Researcher: The target is a DUF4276 family protein from Nitrospirillum, possibly just one domain of it: MRDCLFFVADSNIEFAIRGLFERRGVFNIIGCSPFSFDPKQDLAVARGQNDPGLYARAKDLIQPFHGTHGRIIIIMDEDWDGTPGQVKIEEQLNSHIEAAGWGAENGKAIVVTPEADNWIWSDSPHTAAALGWESFEQIRNWLNSQGMWPENMPKPPRPKEALERVLRLKCKPRSSSLYRSVAGKSSVKRCLDPSVELIFSTLREWFPLKN

The starting design is a 73-residue minibinder: QRPLSREQLERFRSRFQQMLQRFRAARARGGSGSEDSKFARNQLYNFAEFLERLYPGNPEIEEFVEELRRVLQ

Backbone model:
């Protein structure tokens, strides 16, 4: 039985998780004891599902995998048409994890608010370069001038739309490899997303450091 | 790395056959294009593909994939 299954809603989240675990010293960055991670064996995508489909049918999607891994993390976005909101999504996904045969202590629902594109918006030279810009300040100023990033916010309030706009301006396609690149290179300390901290604190709880 | 036990294999076989039965029933009710049929098909594919990644080269796991290909033709 392997240590932890990452069950994710789409390829962007999948590639972000790949990029994270490609980092040298990733377990030191997380602050947990090492555990087994191989994207071929520990990372699964809810293929053919959208966010409403995963929300509604999580138990059926994950139940066949019960017994392959000791723990499970499900990751999906909050912001989709008809969303019941972060709290309701977490409650339902955690209930489905229990109903699928994982104990409450062995599974965790992670809801990215508003959406996983928020993970891209780390104030880092690596992020700016990945988006085709000379500096993150240039991106921020341009998005502000477009009414898409108010000065009082640490990240664009609509991170997907902001991402699509800056990529379009630079004639770059939006691709999952962007998520892998940013997750593998950008400073984790500059990632101000509560969902990332919740992933890390969950892994610290399950795989605690030894004395 | 723990090898696939006979008990685990029989559990996966039972799950695969149950999922296959659900797919056939959904296809019979609503056709291959129905939402229930599409969901069941994708679930079968995802399960079989993932098991191949967990147990590469296992002939009984490969048999699940071959059976799925025949049903989807």
């Amino acid at each position: 039985m392997r240590d932890c299954l990452f069950f994710v809603a789409d390829s962007n989240i999948e590639f972000a998780i790949r990029g994270l675990f490609e980092r040298r010293g990733v377990f030191n960055i997380i602050g947990c004891s090492p555990f087994s991670f191989d994207p071929k064996q520990d990372l699964a995508v809810a293929r053919g599902q959208n966010d409403p489909g995963l929300y509604a049918r999580a138990k059926d999607l994950i139940q066949p995998f019960h017994g392959t891994h000791g723990r499970i993390i499900i990751i999906m976005d909050e912001d989709w048409d008809g969303t019941p909101g972060q709290v309701k999504i977490e409650e339902q996904l955690n209930s489905h994890i229990e109903a699928a045969g994982w104990g409450a202590e062995n599974g965790k629902a992670i809801v990215v608010t508003p959406e996983a594109d928020n993970w891209i918006w780390s104030d880092s030279p690596h992020t700016a370069a990945a988006l085709g810009w000379e500096s993150f300040e240039q991106i921020r100023n341009w998005l502000n001038s477009q009414g898409m990033w108010p000065e009082n916010m640490p990240k664009p309030p609509r991170p997907k739309e902001a991402l699509e706009r800056v990529l379009r301006l630079k004639c770059k396609p939006r691709s999952s490899s962007l998520y892998r690149s940013v997750a593998g290179k950008s400073s984790v300390k500059r990632c101000l997303d509560p969902s990332v901290e919740l992933i890390f604190s969950t892994l610290r709880e399950w795989f605690p450091l030894k004395n | 790395q723990r090898p696939l036990s006979r008990e685990q294999l029989e559990r996966f076989r039972s799950r695969f056959q149950q999922m296959l039965q659900r797919f056939r029933a959904a296809r019979a009710r609503g056709g291959s294009g129905s939402e229930d049929s599409k969901f069941a098909r994708n679930q079968l594919y995802n399960f079989a593909e993932f098991l191949e990644r967990l147990y590469p080269g296992n002939p009984e796991i490969e048999e699940f994939v071959e059976e799925l290909r025949r049903v989807l033709q």

Where do they meet?

Modeller: Two binder helices lie against a site built from a target helical stretch spanning Arg57 to Phe65, strand residues including Leu5, Phe7 and Ala44, and loops carrying Lys40, Gln41, Arg47 and His66 to His69. All structures and effects here are computed predictions, and none is confirmed by experiment. Each mutant of the binder is compared with the baseline, the best design so far.

Researcher: Asp36, on the binder's second helix, forms a salt bridge with target Arg57. What does p.Asp36Glu do?

Modeller: Predicted binding is stronger, and this mutant becomes the baseline. Glu36 keeps the charge on a longer side chain but makes no steady target contact in this structure, and binder Asn46 loses its hydrogen bond to the backbone of target Arg47. The contacts don't explain the gain.

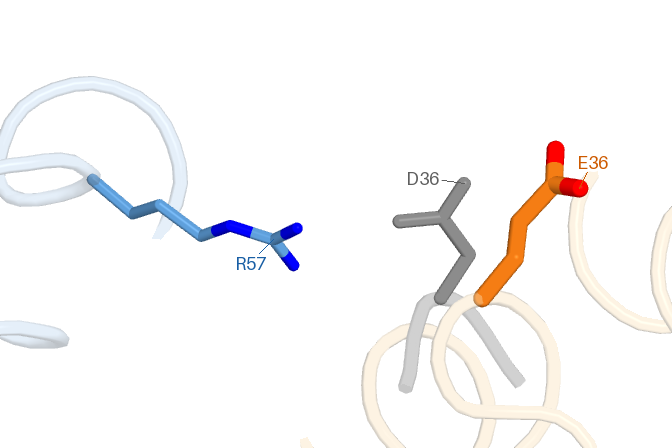
The p.Asp36Glu mutation beside target Arg57, with the old side chain gray, the new one orange and target residues blue. Throughout, dashed lines are the polar contacts of just the one model drawn; a bond that most other predictions lack is treated as absent in the text.

Researcher: Phe50, on the same helix, rests against target Leu5, Gln41, Ala44, Phe65 and His69. How about p.Phe50Tyr?

Modeller: Computed binding goes down sharply, and the mutant cannot be placed reliably on the target. The added hydroxyl may be hard to accommodate in this largely nonpolar pocket. Phe50 stays.

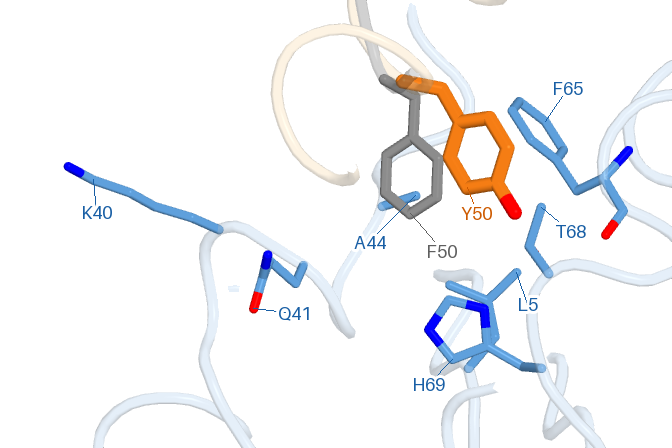
The p.Phe50Tyr mutant laid onto the earlier design's pose, with target Leu5, Gln41, Ala44, Phe65 and His69.

Researcher: Asn46, also on the second helix, now only grazes target Arg47 and Phe65. What happens with p.Asn46Leu?

Modeller: It is predicted to strengthen binding and joins Glu36 in the baseline. Leu46 packs against target Phe7 and Phe65. A hydrocarbon side chain probably suits those two aromatic rings better than a polar amide does.

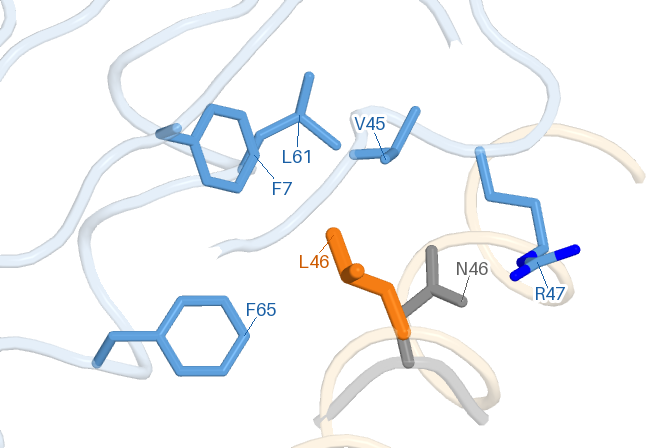
The p.Asn46Leu mutation with target Phe7, Arg47, Leu61 and Phe65.

Researcher: Arg11, on the binder's first helix, has no lasting contact with the target. And p.Arg11Tyr?

Modeller: Predicted binding is much weaker, with no dependable pose, so Arg11 remains. No lost contact of its own accounts for that.

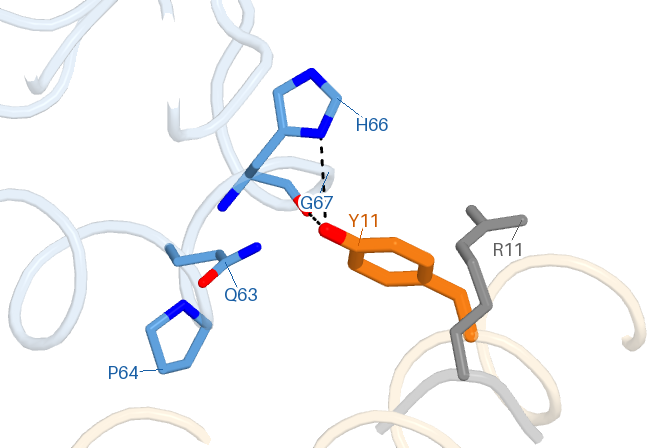
The p.Arg11Tyr mutation near target Gln63, Pro64, His66 and Gly67.

Researcher: Back at binder Phe50, with its pocket running from target Leu5 to His69, what does p.Phe50Leu give?

Modeller: It is computed to be unfavorable and is dropped. Leu50 reaches target Gln41 and Phe65 but not Leu5, Ala44 or His69, so it likely underfills the pocket. Binder Glu49 gains a salt bridge with target Arg47, but binder Arg53 and Leu54 each lose a hydrogen bond, and the two chains' Arg2 residues bring like charges together.

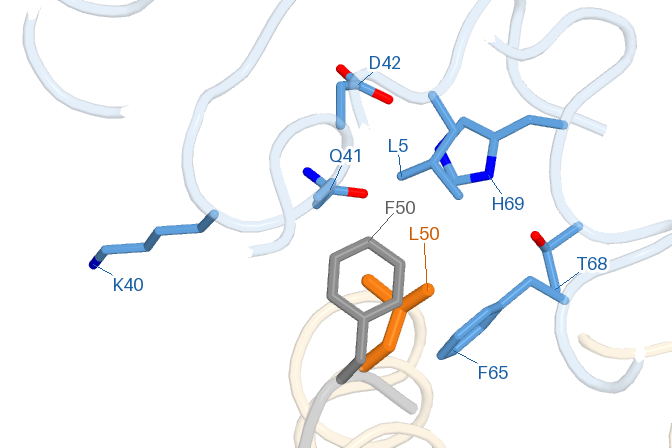
The p.Phe50Leu mutation with target Leu5, Gln41, Phe65 and His69.

Researcher: Arg15, on the first helix, lies against target Pro64 and hydrogen-bonds to the backbone of Pro64 and His66. What about p.Arg15Lys?

Modeller: Computed binding goes down, so the baseline keeps arginine. Lys15 still touches target Pro64 but makes neither hydrogen bond. Charge alone seems insufficient: arginine's broad guanidinium group can bridge two backbone carbonyls more readily than lysine's single amine.

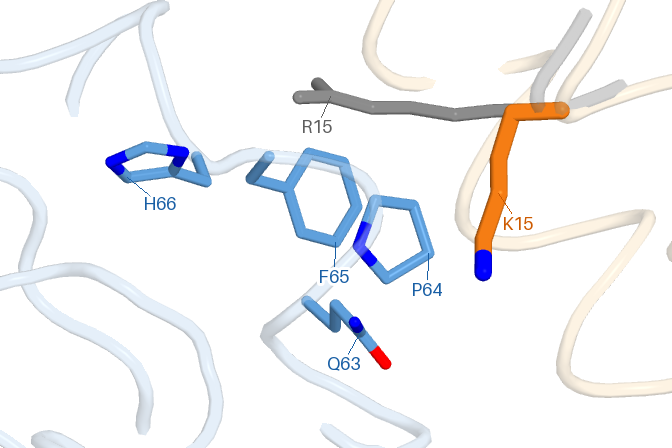
The p.Arg15Lys mutation beside target Gln63, Pro64, Phe65 and His66.

Researcher: Arg53, on the second helix, leans on target Lys40 and hydrogen-bonds to the backbone of Lys40 and Leu43. How does p.Arg53Ala fare?

Modeller: It is predicted to be very harmful and is discarded. No trustworthy pose emerges. A methyl group cannot supply those hydrogen bonds, which may help anchor this end of the helix.

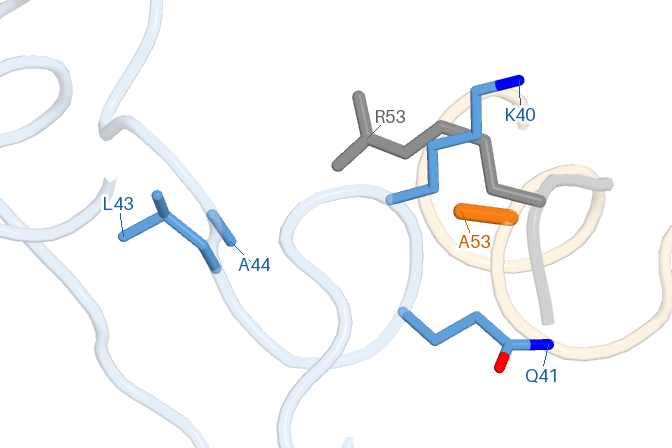
The p.Arg53Ala mutant laid onto the earlier design's pose, with target Lys40, Gln41, Leu43 and Ala44.

Researcher: Ala40, on the second helix, makes no consistent target contact. What comes of p.Ala40Trp?

Modeller: Computed binding goes up, and Trp40 enters the baseline alongside Glu36 and Leu46. It packs against target Asp60. Binder Gln43 adds packing and a hydrogen bond to the backbone of target Leu61, and binder Asn42 meets target Arg47, though binder Arg53 loses its bond to target Leu43. The large ring probably covers surface that alanine cannot reach.

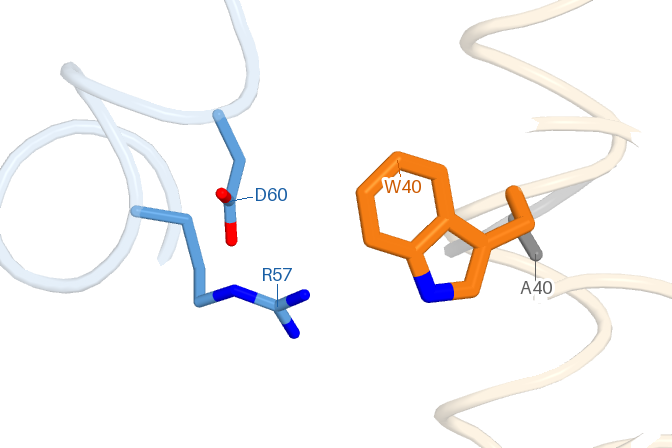
The p.Ala40Trp mutation with target Arg57 and Asp60.

Researcher: With Trp40 in place, binder Arg11 still has no steady partner. What does p.Arg11Tyr do in this background?

Modeller: It is predicted to weaken binding greatly, and Arg11 is again retained. This time there is a pose: Tyr11 touches target Gly67, while binder Arg15 shifts to target Gln63, losing its packing on Pro64 and both backbone hydrogen bonds. The ring may dislodge Arg15, one helical turn away.

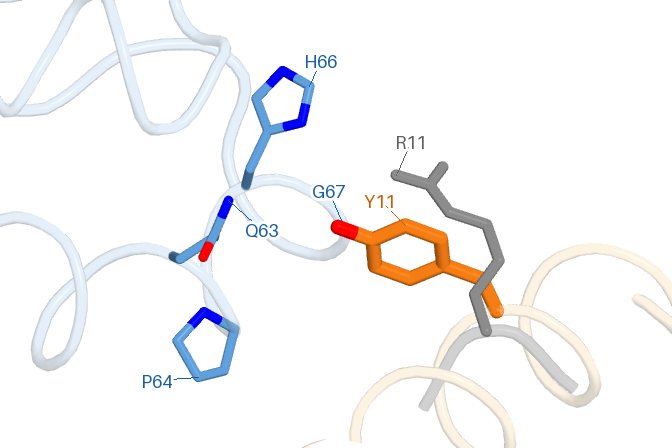
The p.Arg11Tyr mutation in the Trp40 background, near target Gln63, Pro64, His66 and Gly67.

Researcher: Leu54, on the second helix, contacts target Gln41 and Thr68. And p.Leu54Ile?

Modeller: Predicted binding is far weaker, so leucine stays. Ile54 keeps only target Thr68, and binder Arg53 loses its hydrogen bond to the backbone of target Lys40. The two isomers are similar in size, so shape is the likely cause: isoleucine branches nearer the backbone.

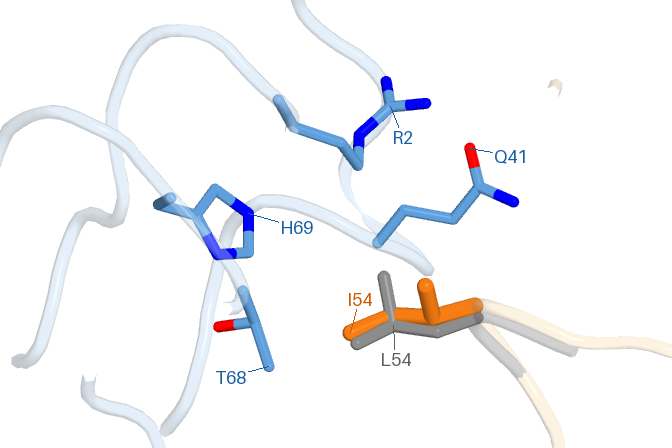
The p.Leu54Ile mutation with target Arg2, Gln41, Thr68 and His69.

Researcher: Binder Phe50 still sits among target Leu5, Gln41, Ala44, Phe65 and His69. What about p.Phe50Trp?

Modeller: The mutation is computed to be unfavorable and is not kept. Trp50 touches the same residues, but other binder contacts go: Arg15's hydrogen bond to target Pro64, Phe39's packing on target Gln49 and Asn42's on target Arg47. Binder Arg22 also nears the like-charged target Lys59. The bulkier ring may nudge the whole binder out of position.

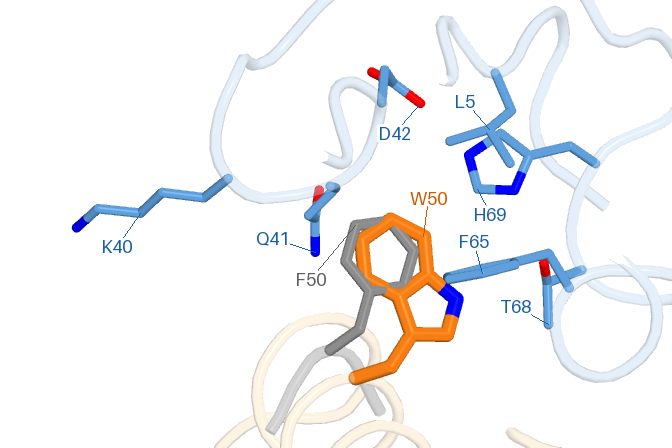
The p.Phe50Trp mutation with target Leu5, Gln41, Phe65 and His69.

Researcher: Binder Arg15 holds the backbone of target Pro64 and His66. What is the effect of p.Arg15Met?

Modeller: It is predicted to be harmful, leaving the baseline unchanged. Met15 packs against target Gln63 and Pro64 but has no side-chain donor. Binder Asn42 trades packing for a hydrogen bond at target Arg47, and binder Arg53 approaches that same positive residue. As with lysine, the missing bonds at position 15 are the likely cost.

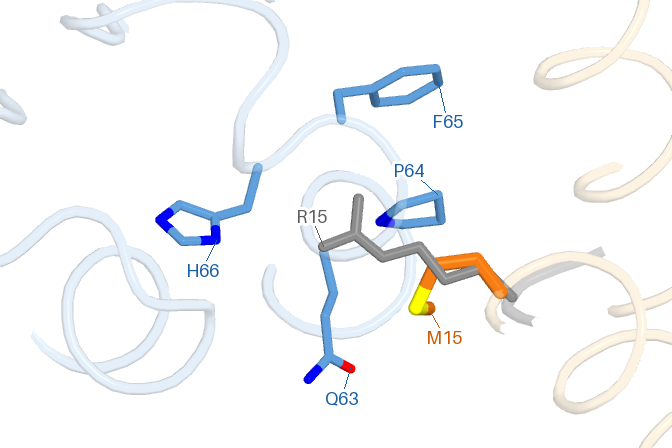
The p.Arg15Met mutation beside target Gln63, Pro64, Phe65 and His66.

Researcher: Binder Arg53 now packs against target Lys40 and bonds to its backbone, while its own backbone bonds to target Gln41. How about p.Arg53Gln?

Modeller: Computed binding goes down steeply, and Arg53 is kept. Gln53 still touches target Lys40, but both hydrogen bonds disappear. Together with alanine, this suggests the position needs arginine's reach and charged donor group.

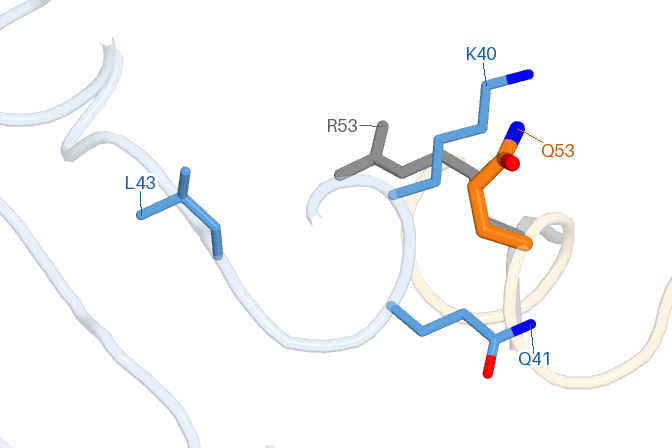
The p.Arg53Gln mutation with target Lys40, Gln41 and Leu43.

Researcher: Phe39, on the second helix, nestles among target Gln49, Arg57, Asp60 and Leu61. What does p.Phe39Lys do?

Modeller: It is predicted to weaken binding severely and is set aside. The mutant's placement is too uncertain to read contacts from. Lysine removes a broad ring and would put positive charge near target Arg57, and either could outweigh any attraction to Asp60.

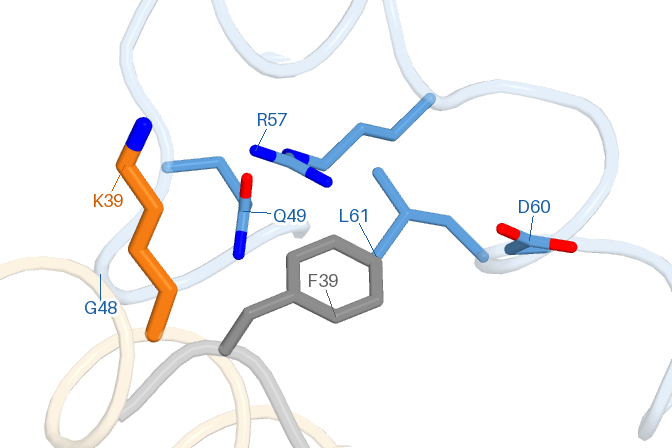
The p.Phe39Lys mutation with target Gln49, Arg57, Asp60 and Leu61.

Researcher: Returning to binder Leu54, against target Gln41 and Thr68, what happens with p.Leu54Tyr?

Modeller: Predicted binding is much weaker, and leucine remains. Tyr54 packs against target Arg2, Thr68 and His69 and hydrogen-bonds to the Thr68 backbone. Binder Arg2 bonds to target Gln41 but also nears target Arg2. Like isoleucine, tyrosine gives up the packing on target Gln41 and costs binder Arg53 a hydrogen bond, here the one to Gln41. Those losses may matter more than the added contacts.

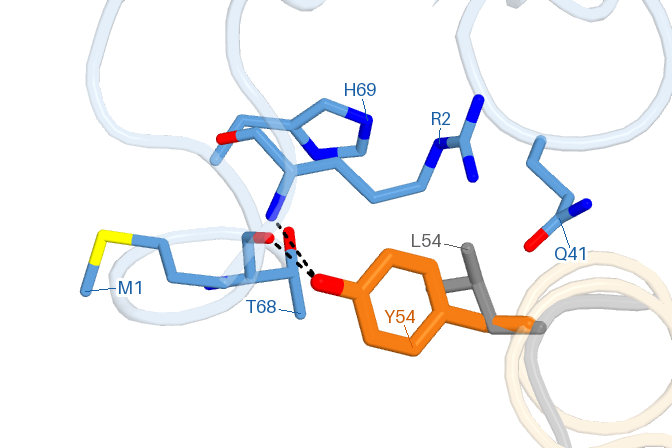
The p.Leu54Tyr mutation with target Arg2, Gln41, Thr68 and His69.

Researcher: Phe47, on the second helix, covers target Pro64 and Phe65. And p.Phe47Met?

Modeller: It is computed to be highly unfavorable and is not adopted. Met47 keeps only target Pro64. Binder Arg15 gains contacts with target His66, but binder Asn42, Leu46 and Phe50 lose their packing on target Arg47, Phe7 and Ala44, respectively. The rigid ring probably supports the surrounding cluster better than a flexible chain can.

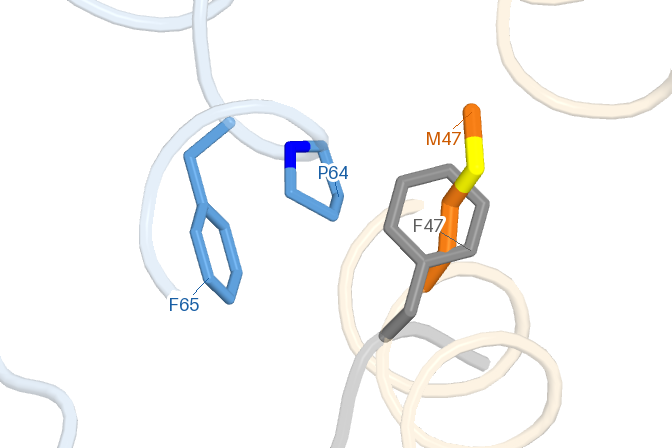
The p.Phe47Met mutation with target Pro64 and Phe65.

Researcher: Which design is best overall?

Modeller: The one carrying p.Asp36Glu, p.Asn46Leu and p.Ala40Trp: QRPLSREQLERFRSRFQQMLQRFRAARARGGSGSEESKFWRNQLYLFAEFLERLYPGNPEIEEFVEELRRVLQ

Its predicted binding is far stronger than the starting design's, and its interface is modelled with confidence. In this structure Glu36 does form a salt bridge with target Arg57.

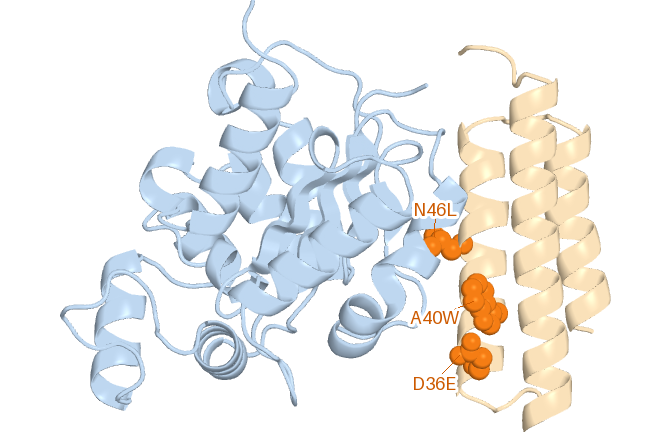
The whole final complex, with the target pale blue, the binder pale orange and the side chains that differ from the start as orange spheres.

Researcher: So what does this target want from a binder?

Modeller: The predictions favor a nonpolar face on the binder's second helix. Phe47 and Phe50 pack around target Phe65, Leu46 extends that cluster to target Phe7, and Leu54 fits against target Gln41 and Thr68. Further along, they favor Phe39 by target Arg57 and Leu61, Trp40 on target Asp60 and, for unclear reasons, glutamate over aspartate at 36.

They also favor two binder arginines that hydrogen-bond to the target's backbone: Arg15 at Pro64 and His66, and Arg53 at Lys40.

The changes to avoid, by these predictions, are replacing either arginine, making Phe50 smaller, larger or more polar, reshaping Leu54, and swapping the rings at 39 and 47 for lysine and methionine, respectively. Tyrosine at 11 is disfavored too, even though the arginine it replaces makes no steady contact with the target.